A glutamate on a helix of the target, a bacterial addiction module toxin of the RelE/StbE family, sits beside a patch of hydrophobic side chains. In the starting model, a nanobody hydrogen-bonds to it through CDR2, while CDR1 and CDR3 lie further along the helix.

Target: MFQIVASTKFLKDLKLLKKRSRADFDLLEAFITKLSISGHEGVDKKHRPHKLKGEYSGYWECHVKPDLLLIWNENSEILLLELVRTGTHSDLF

Starting nanobody: QLQLVESGGGLVQAGGSMRLSCAASRNIAAAYGGWHRQAPGKQRELVAKITLFETTYADSVKGRFTISRDNTKNTVYLQMNSLKVEDTAVYYCAAYDVQNERTYWGQGTQVTVSS

Backbone model:
């Protein structure tokens, strides 16, 4: 299982999400808990996990729900999963 | 099937401290870990819960009880300080297993606070 760490930007994103929708906040927590088991390899295809390009080149993204995105990084050598950003497409792009 | 194994209950004097532990029988990712209690003649109430990003406490225990988690051991702890006679109850742990989408409960452990 991966150890989870969160960036300062992610924590700010999380506070905004919680204010907008407690349900989405709870969904995201459950999703990330499951993500910590196997990283991107355990993500169901319906969430469309993929690597980003550009600014976040090499980082992973998926759709927790259609307009709720999660961006994270994996370091499998030390079993570390860094939470980078979350929010709607509008929030992040 | 997931089993939760509780330990640490017993008898303690008022003002004392006690630590409860709740270990999962196998490695799981639990989105929720928590402690509830039921005193005689009362309804079961939430004492503390821990999720990935939050902790929550009942008002009656804030500042005295601390919930924590060790994910490498699949264990949730409840550190209880400054115990009062009204903390006497059966304490139950609970965990939500994200893979099975089920909440599992321990069998409960008695905590008795004597004056």
């Amino acid at each position: 299982m991966f150890q989870i760490v969160a960036s300062t930007k992610f924590l700010k994103d999380l506070k905004l999400l919680k204010k907008r929708s407690r349900a989405d906040f709870d969904l995201l927590e459950a999703f990330i808990t499951k993500l910590s088991i196997s990283g991107h390899e355990g993500v169901d295809k319906k969430h469309r996990p993929h690597k980003l390009k550009g600014e976040y080149s090499g980082y992973w993204e998926c759709h927790v729900k259609p307009d709720l995105l999660l961006i994270w990084n994996e370091n499998s050598e030390i079993l570390l999963l860094e939470l980078v950003r979350t929010g709607t497409h509008s929030d992040l792009f | 099937q997931l089993q939760l194994v509780e330990s640490g209950g017993g008898l303690v004097q008022a003002g004392g401290s006690m630590r409860l532990s709740c270990a999962a029988s196998r490695n799981i990712a639990a989105a929720y870990g928590g402690w509830h209690r039921q005193a005689p003649g009362k309804q079961r109430e939430l004492v503390a819960k821990i999720t990935l990003f939050e902790t929550t406490y009942a008002d009656s225990v804030k500042g005295r009880f601390t919930i924590s988690r060790d994910n490498t051991k699949n264990t949730v702890y409840l550190q209880m300080n400054s115990l009062k006679v009204e903390d006497t109850a059966v304490y139950y742990c609970a965990a939500y297993d994200v893979q099975n989408e089920r909440t599992y409960w321990g069998q409960g452990t008695q905590v008795t606070v004597s004056s």

Structures and outcomes alike are computed, so each verdict reflects a modelled interface and not an experiment. Numbering is sequential along each chain, and residues belong to the nanobody unless marked as the target's.

## E54P

E54 in CDR2 forms salt bridges with target K18 and R22 and rests against target F25. Set against the starting baseline, the E54P variant is predicted to bind far more weakly. No reliable complex emerges, plausibly because proline removes the charge and constrains the loop.

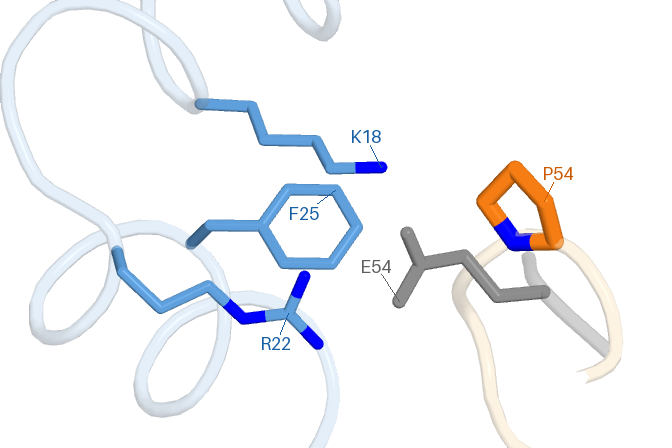
E54P laid onto the earlier pose near target K18, R22 and F25, with the old side chain gray, the new orange and target residues blue. Dashes in these pictures mark polar contacts in a single prediction; the discussion ignores those that don't recur across predictions.

## L52G

L52G removes the CDR2 side chain that lies against target I32. In the model, this variant looks like a much worse binder than the baseline. Its placement becomes uncertain, perhaps through lost hydrophobic contact and a looser backbone.

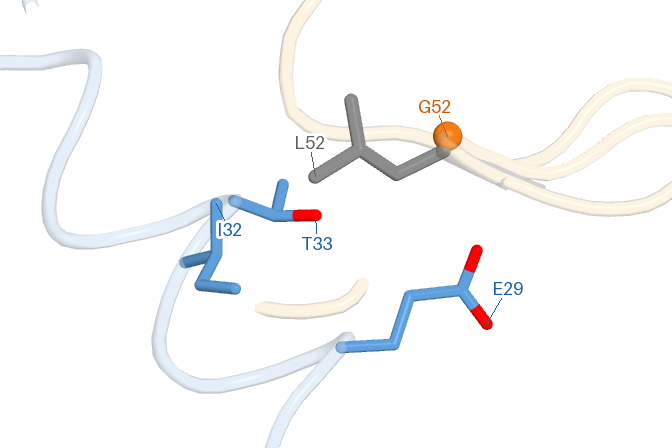
L52G with target E29, I32 and T33.

## A30N

The A30N mutation enlarges a CDR1 residue that only grazes target T33. It outperforms the baseline in predicted binding and is carried forward. N30 reaches target I37 as A29 loses that contact, suggesting that asparagine covers this end of the helix better.

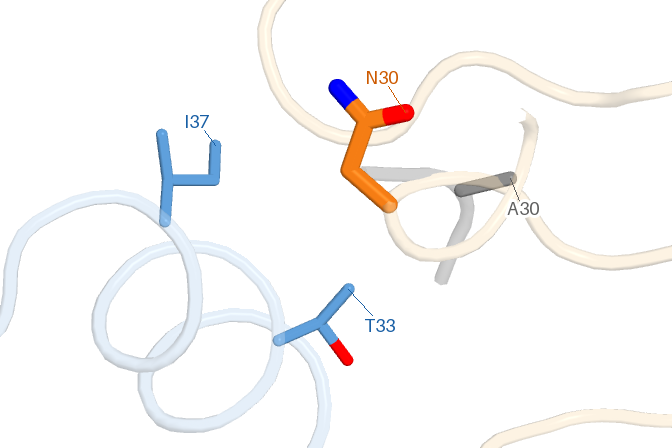
A30N with target T33 and I37.

## Y32F

Y32F removes the hydroxyl from a CDR1 tyrosine that brushes target E29, A30 and T33. The computed verdict is an impaired binder. F32 settles against target E29, but its ring cannot replace the hydroxyl's hydrogen bonding, a likely drawback beside polar residues.

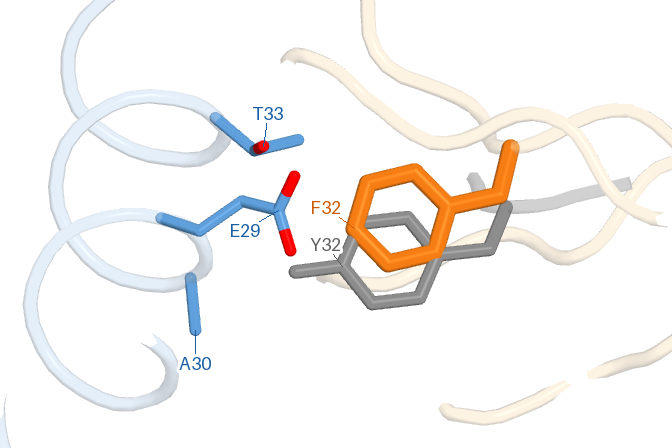
Y32F with target E29, A30 and T33.

## G33P, N100R and T103E

G33P in CDR1 joins N100R and T103E in CDR3, all at positions without lasting target contact. Predicted binding proves superior, and this variant becomes the baseline.

The new residues also stay off the target, yet Y32 gains hydrogen bonds to target T33 and the backbone of target E29, and L52 reaches target I4. The loops may be subtly repositioned, though no single mutation can be credited.

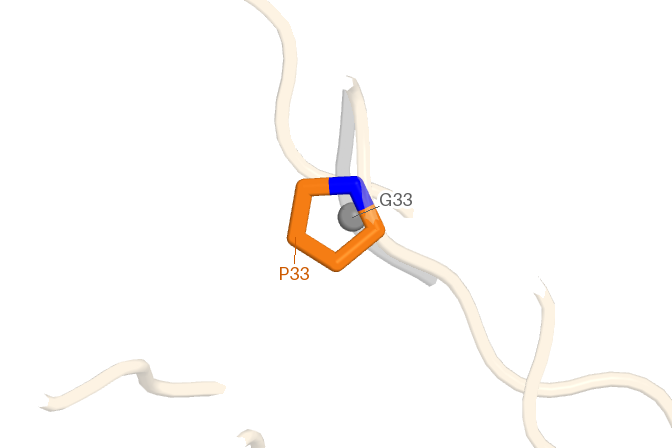
G33P, with no target residue near enough to draw.

## L52Y, F53V and V98G

L52Y, F53V and V98G alter three hydrophobic residues. L52 touches target I4, E29 and I32; F53 nestles among target F10, L14, F25, E29, I32 and L83; and V98 in CDR3 meets target A30, T33 and K34.

The variant looks far worse than the baseline in the prediction, and no dependable pose is found. Crowding at position 52 and lost packing at the others could each contribute.

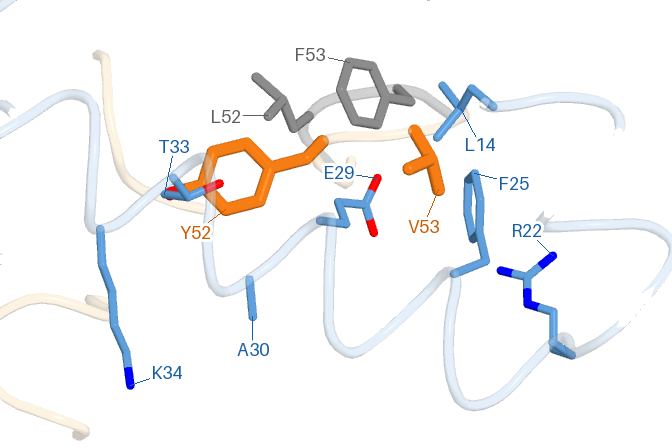
F53V and L52Y laid onto the earlier pose, with target residues including L14, F25, E29 and T33.

## N30R, Y32F and T51N

This variant combines N30R, Y32F and T51N. In the baseline, N30 touches target M1 and I37, Y32 bonds to target E29 and T33, and T51 in CDR2 hydrogen-bonds to target E29. The set is predicted to underperform by a wide margin.

R30 adds hydrogen bonds to target S36 and the backbone of target F2, and N51 still bonds to target E29, while F32 offers only packing. Losing the hydroxyl may again be costly; added contacts evidently guarantee nothing.

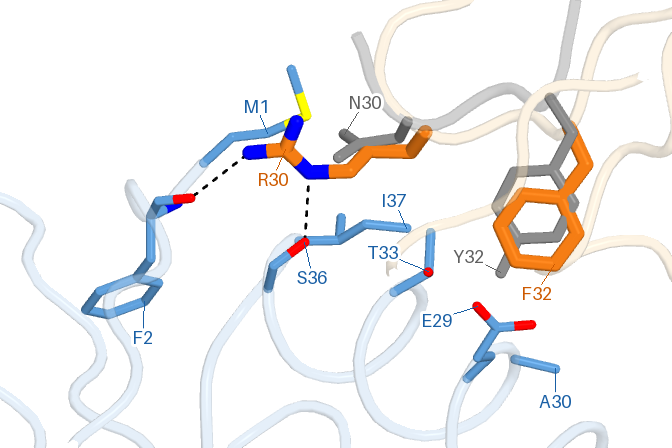
N30R and Y32F with target residues including M1, F2, E29, T33 and S36.

## Y32V, T51R and Q99R

Y32V and T51R replace hydrogen-bonding partners of target E29, while Q99R changes a CDR3 residue lying on target I37. The modelled verdict is a severely impaired binder.

V32 loses steady contact, L52 leaves target I4, and R99 stays on target I37. R51 forms salt bridges with target D26 and E29 but approaches the positive target R22. That repulsion and the missing tyrosine may outweigh the new pairing.

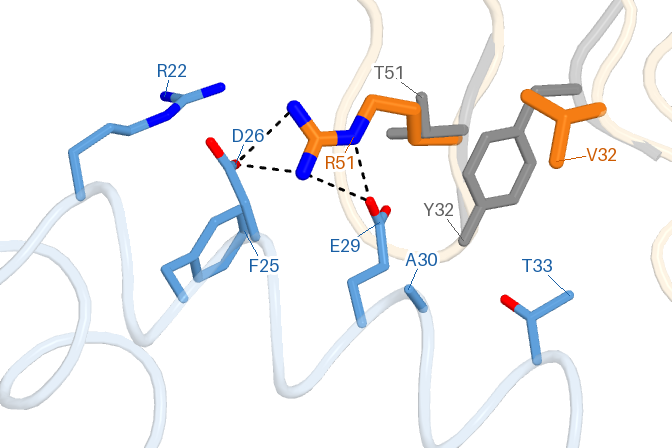
T51R and Y32V with target residues including R22, D26, E29 and T33.

## N30G, A31F and E103T

N30G removes the side chain touching target M1 and I37, while A31F and E103T change residues without stable contacts. Predicted binding is indistinguishable from that of the baseline, which is retained.

G30 only skims the target, and F31 and T103 remain unengaged. The Y32 bond to the target E29 backbone disappears, as does a salt bridge from E101 to target K34, suggesting that neither is essential.

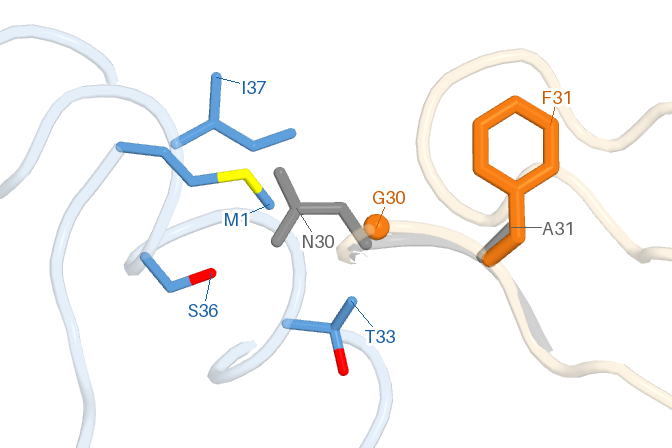
N30G and A31F with target M1, T33, S36 and I37.

## A31F, T51G and E101D

A31F, at a position without steady contact, now accompanies T51G and E101D, which replace the partners of target E29 and K34, respectively. The model makes this look like a much poorer binder than the baseline.

G51 loses the hydrogen bond, and neither F31 nor D101 holds the target. Since the preceding variant tolerates both F31 and loss of the salt bridge, T51G is the likeliest cause, although it is not isolated.

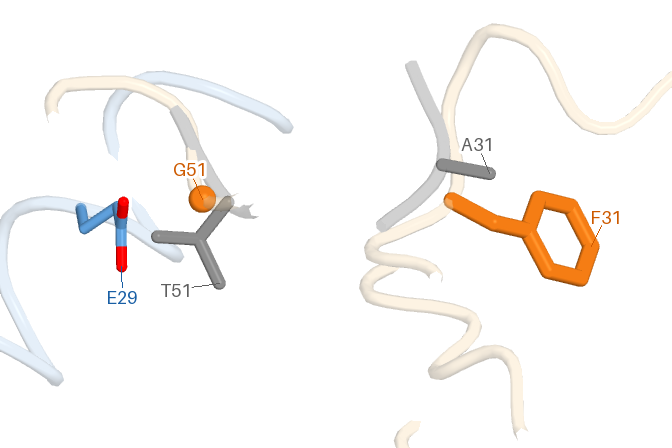
T51G and A31F with target E29.

## A29G, Y32T and V98A

A29G, Y32T and V98A all shorten side chains. A29 has no persistent contact, Y32 bonds to target E29 and T33, and V98 covers target A30, T33 and K34. The variant falls far below the baseline in computed binding.

G29 and T32 do not engage, A98 scarcely reaches the helix, and L52 loses target I4. The smaller residues probably leave the helix poorly covered.

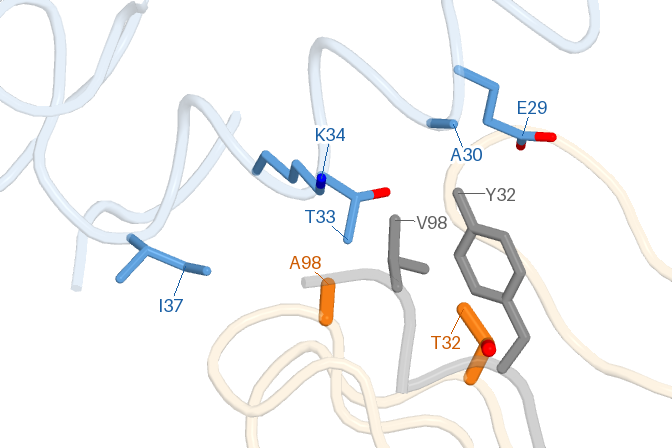
V98A and Y32T with target E29, A30, T33, K34 and I37.

## L52N

L52N puts a polar residue of similar size where leucine contacts target I4, E29 and I32. The prediction is of an impaired binder. N52 keeps the backbone hydrogen bond to target E29 but loses the packing, and CDR3 contacts shift toward target M1. Together with L52G, this points to a need for hydrophobic bulk.

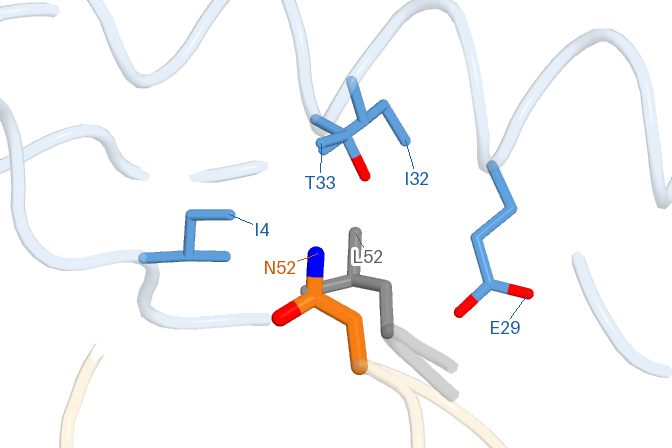
L52N with target I4, E29, I32 and T33.

## N27W, N30S and Q99Y

N27W changes a CDR1 residue with no regular contact, N30S one touching target M1 and I37, and Q99Y another neighbour of target I37. Against the baseline, predicted binding is inferior.

W27 remains unengaged and S30 makes only glancing contact, while Y99 spans target K34 and I37. These contacts do not clearly explain the decline, since an earlier variant tolerates glycine at position 30.

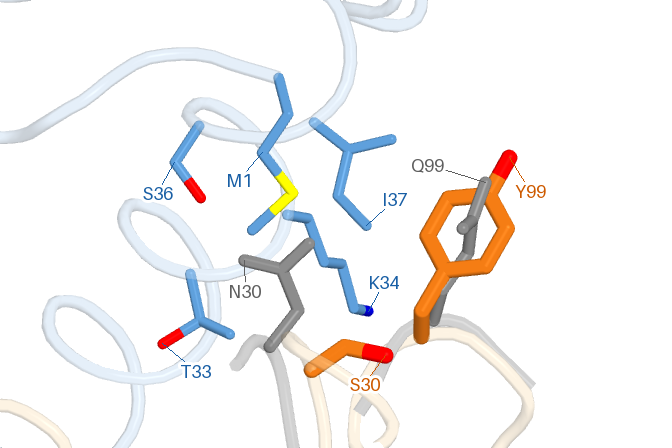
N30S and Q99Y with target M1, T33, K34, S36 and I37.

## F53R

F53R replaces the ring surrounded by target F10, L14, F25, I32 and L83. In the model, the variant looks far weaker than the baseline. It finds no convincing pose, probably because burying a charge among hydrophobic residues is costly.

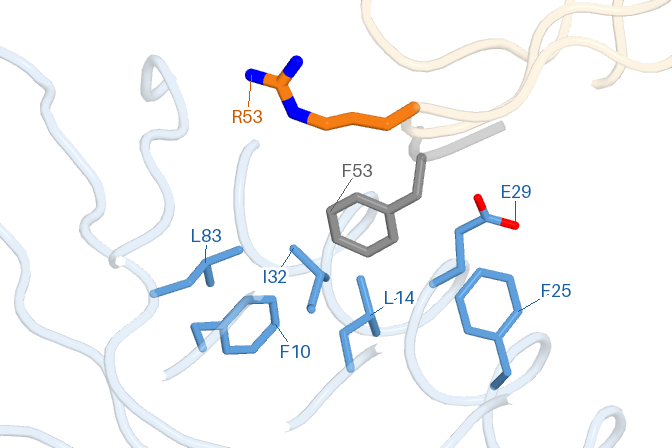
F53R laid onto the earlier pose, with target F10, L14, F25, E29, I32 and L83.

## L52H, E54L and V98Y

L52H changes the contact with target I4 and I32, E54L the partner of target K18 and R22, and V98Y the residue over target A30, T33 and K34. The set greatly underperforms the baseline in predicted binding and cannot be placed reliably. Polarity at 52 and lost charge at 54 would fit earlier results, and bulk at 98 may contribute.

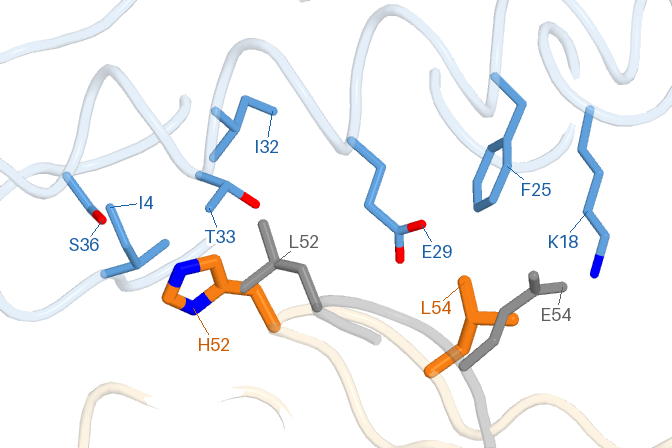
E54L and L52H with target residues including I4, K18, F25 and I32.

## A29I

A29I enlarges a CDR1 residue that has no sustained target contact. The computed verdict is an improved binder, which becomes the baseline.

I29 makes no steady contact either. Instead, V98 trades target A30 and K34 for target M1 and I37, Q99 gains target M1, and Y32 loses its bond to the target E29 backbone. The benefit seems indirect, perhaps arising from how the loops sit together.

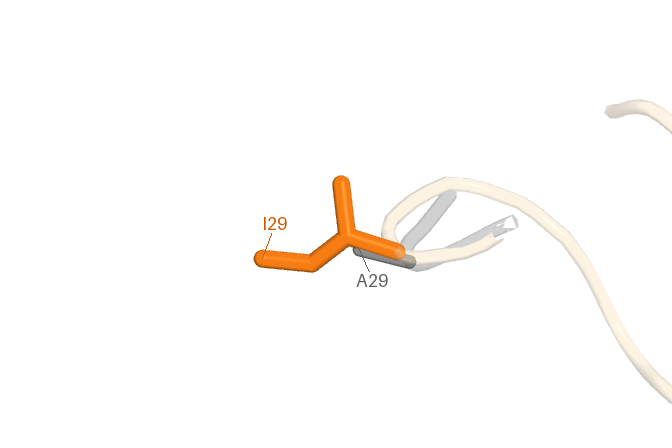
A29I, with the old binder laid onto the new pose and no target residue near enough to draw.

## N30W

N30W places a large ring where asparagine touches target M1. Compared with the baseline, binding is predicted to be inferior. W30 keeps that contact and I29 joins it, but V98 and Q99 lose target M1, and V98 returns to target A30 and K34. Tryptophan may displace CDR3 from a more favorable arrangement.

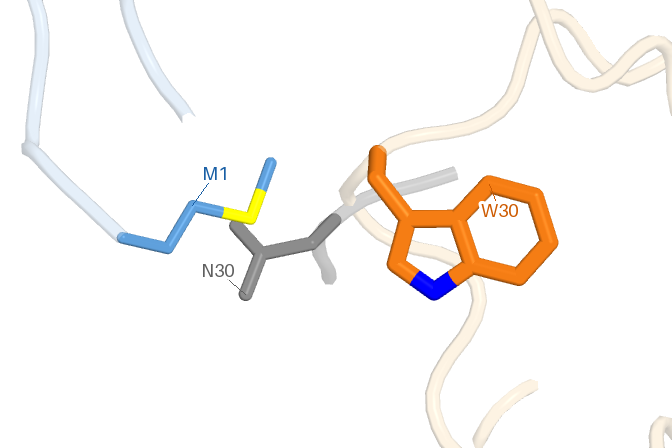
N30W with target M1.

## The resulting design

The best design carries A29I, A30N, G33P, N100R and T103E. Its interface is confidently modelled, and it is predicted to bind far better than the starting nanobody.

Final sequence: QLQLVESGGGLVQAGGSMRLSCAASRNIINAYPGWHRQAPGKQRELVAKITLFETTYADSVKGRFTISRDNTKNTVYLQMNSLKVEDTAVYYCAAYDVQREREYWGQGTQVTVSS

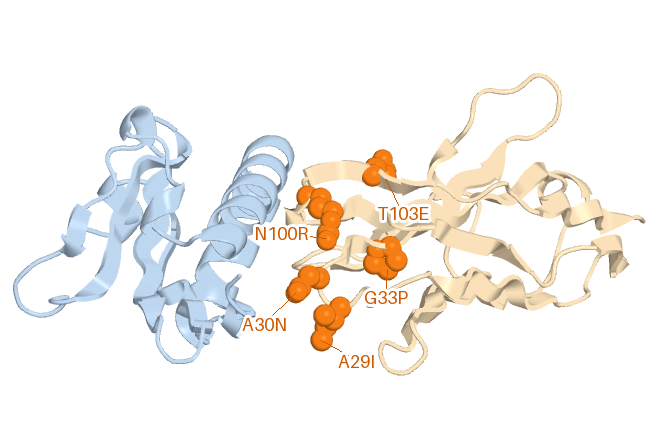
The final complex, with the target pale blue, the nanobody pale orange and side chains that differ from the start as orange spheres.

The predictions favor an interface anchored by CDR2: aromatic F53 in the hydrophobic patch, aliphatic L52 against target I4 and I32, and acidic E54 facing target K18 and R22. Small, polar T51 appears suited to target E29, though it is changed only in combinations. Along the helix, they favor Y32, with its hydroxyl at target T33, and, less certainly, a medium hydrophobic residue at 98.

The predicted gains come from around this core, through asparagine at 30 and loop mutations without steady target contact. The changes to avoid are charge at 53, glycine or polar residues at 52, proline at 54, loss of the tyrosine at 32 and tryptophan at 30.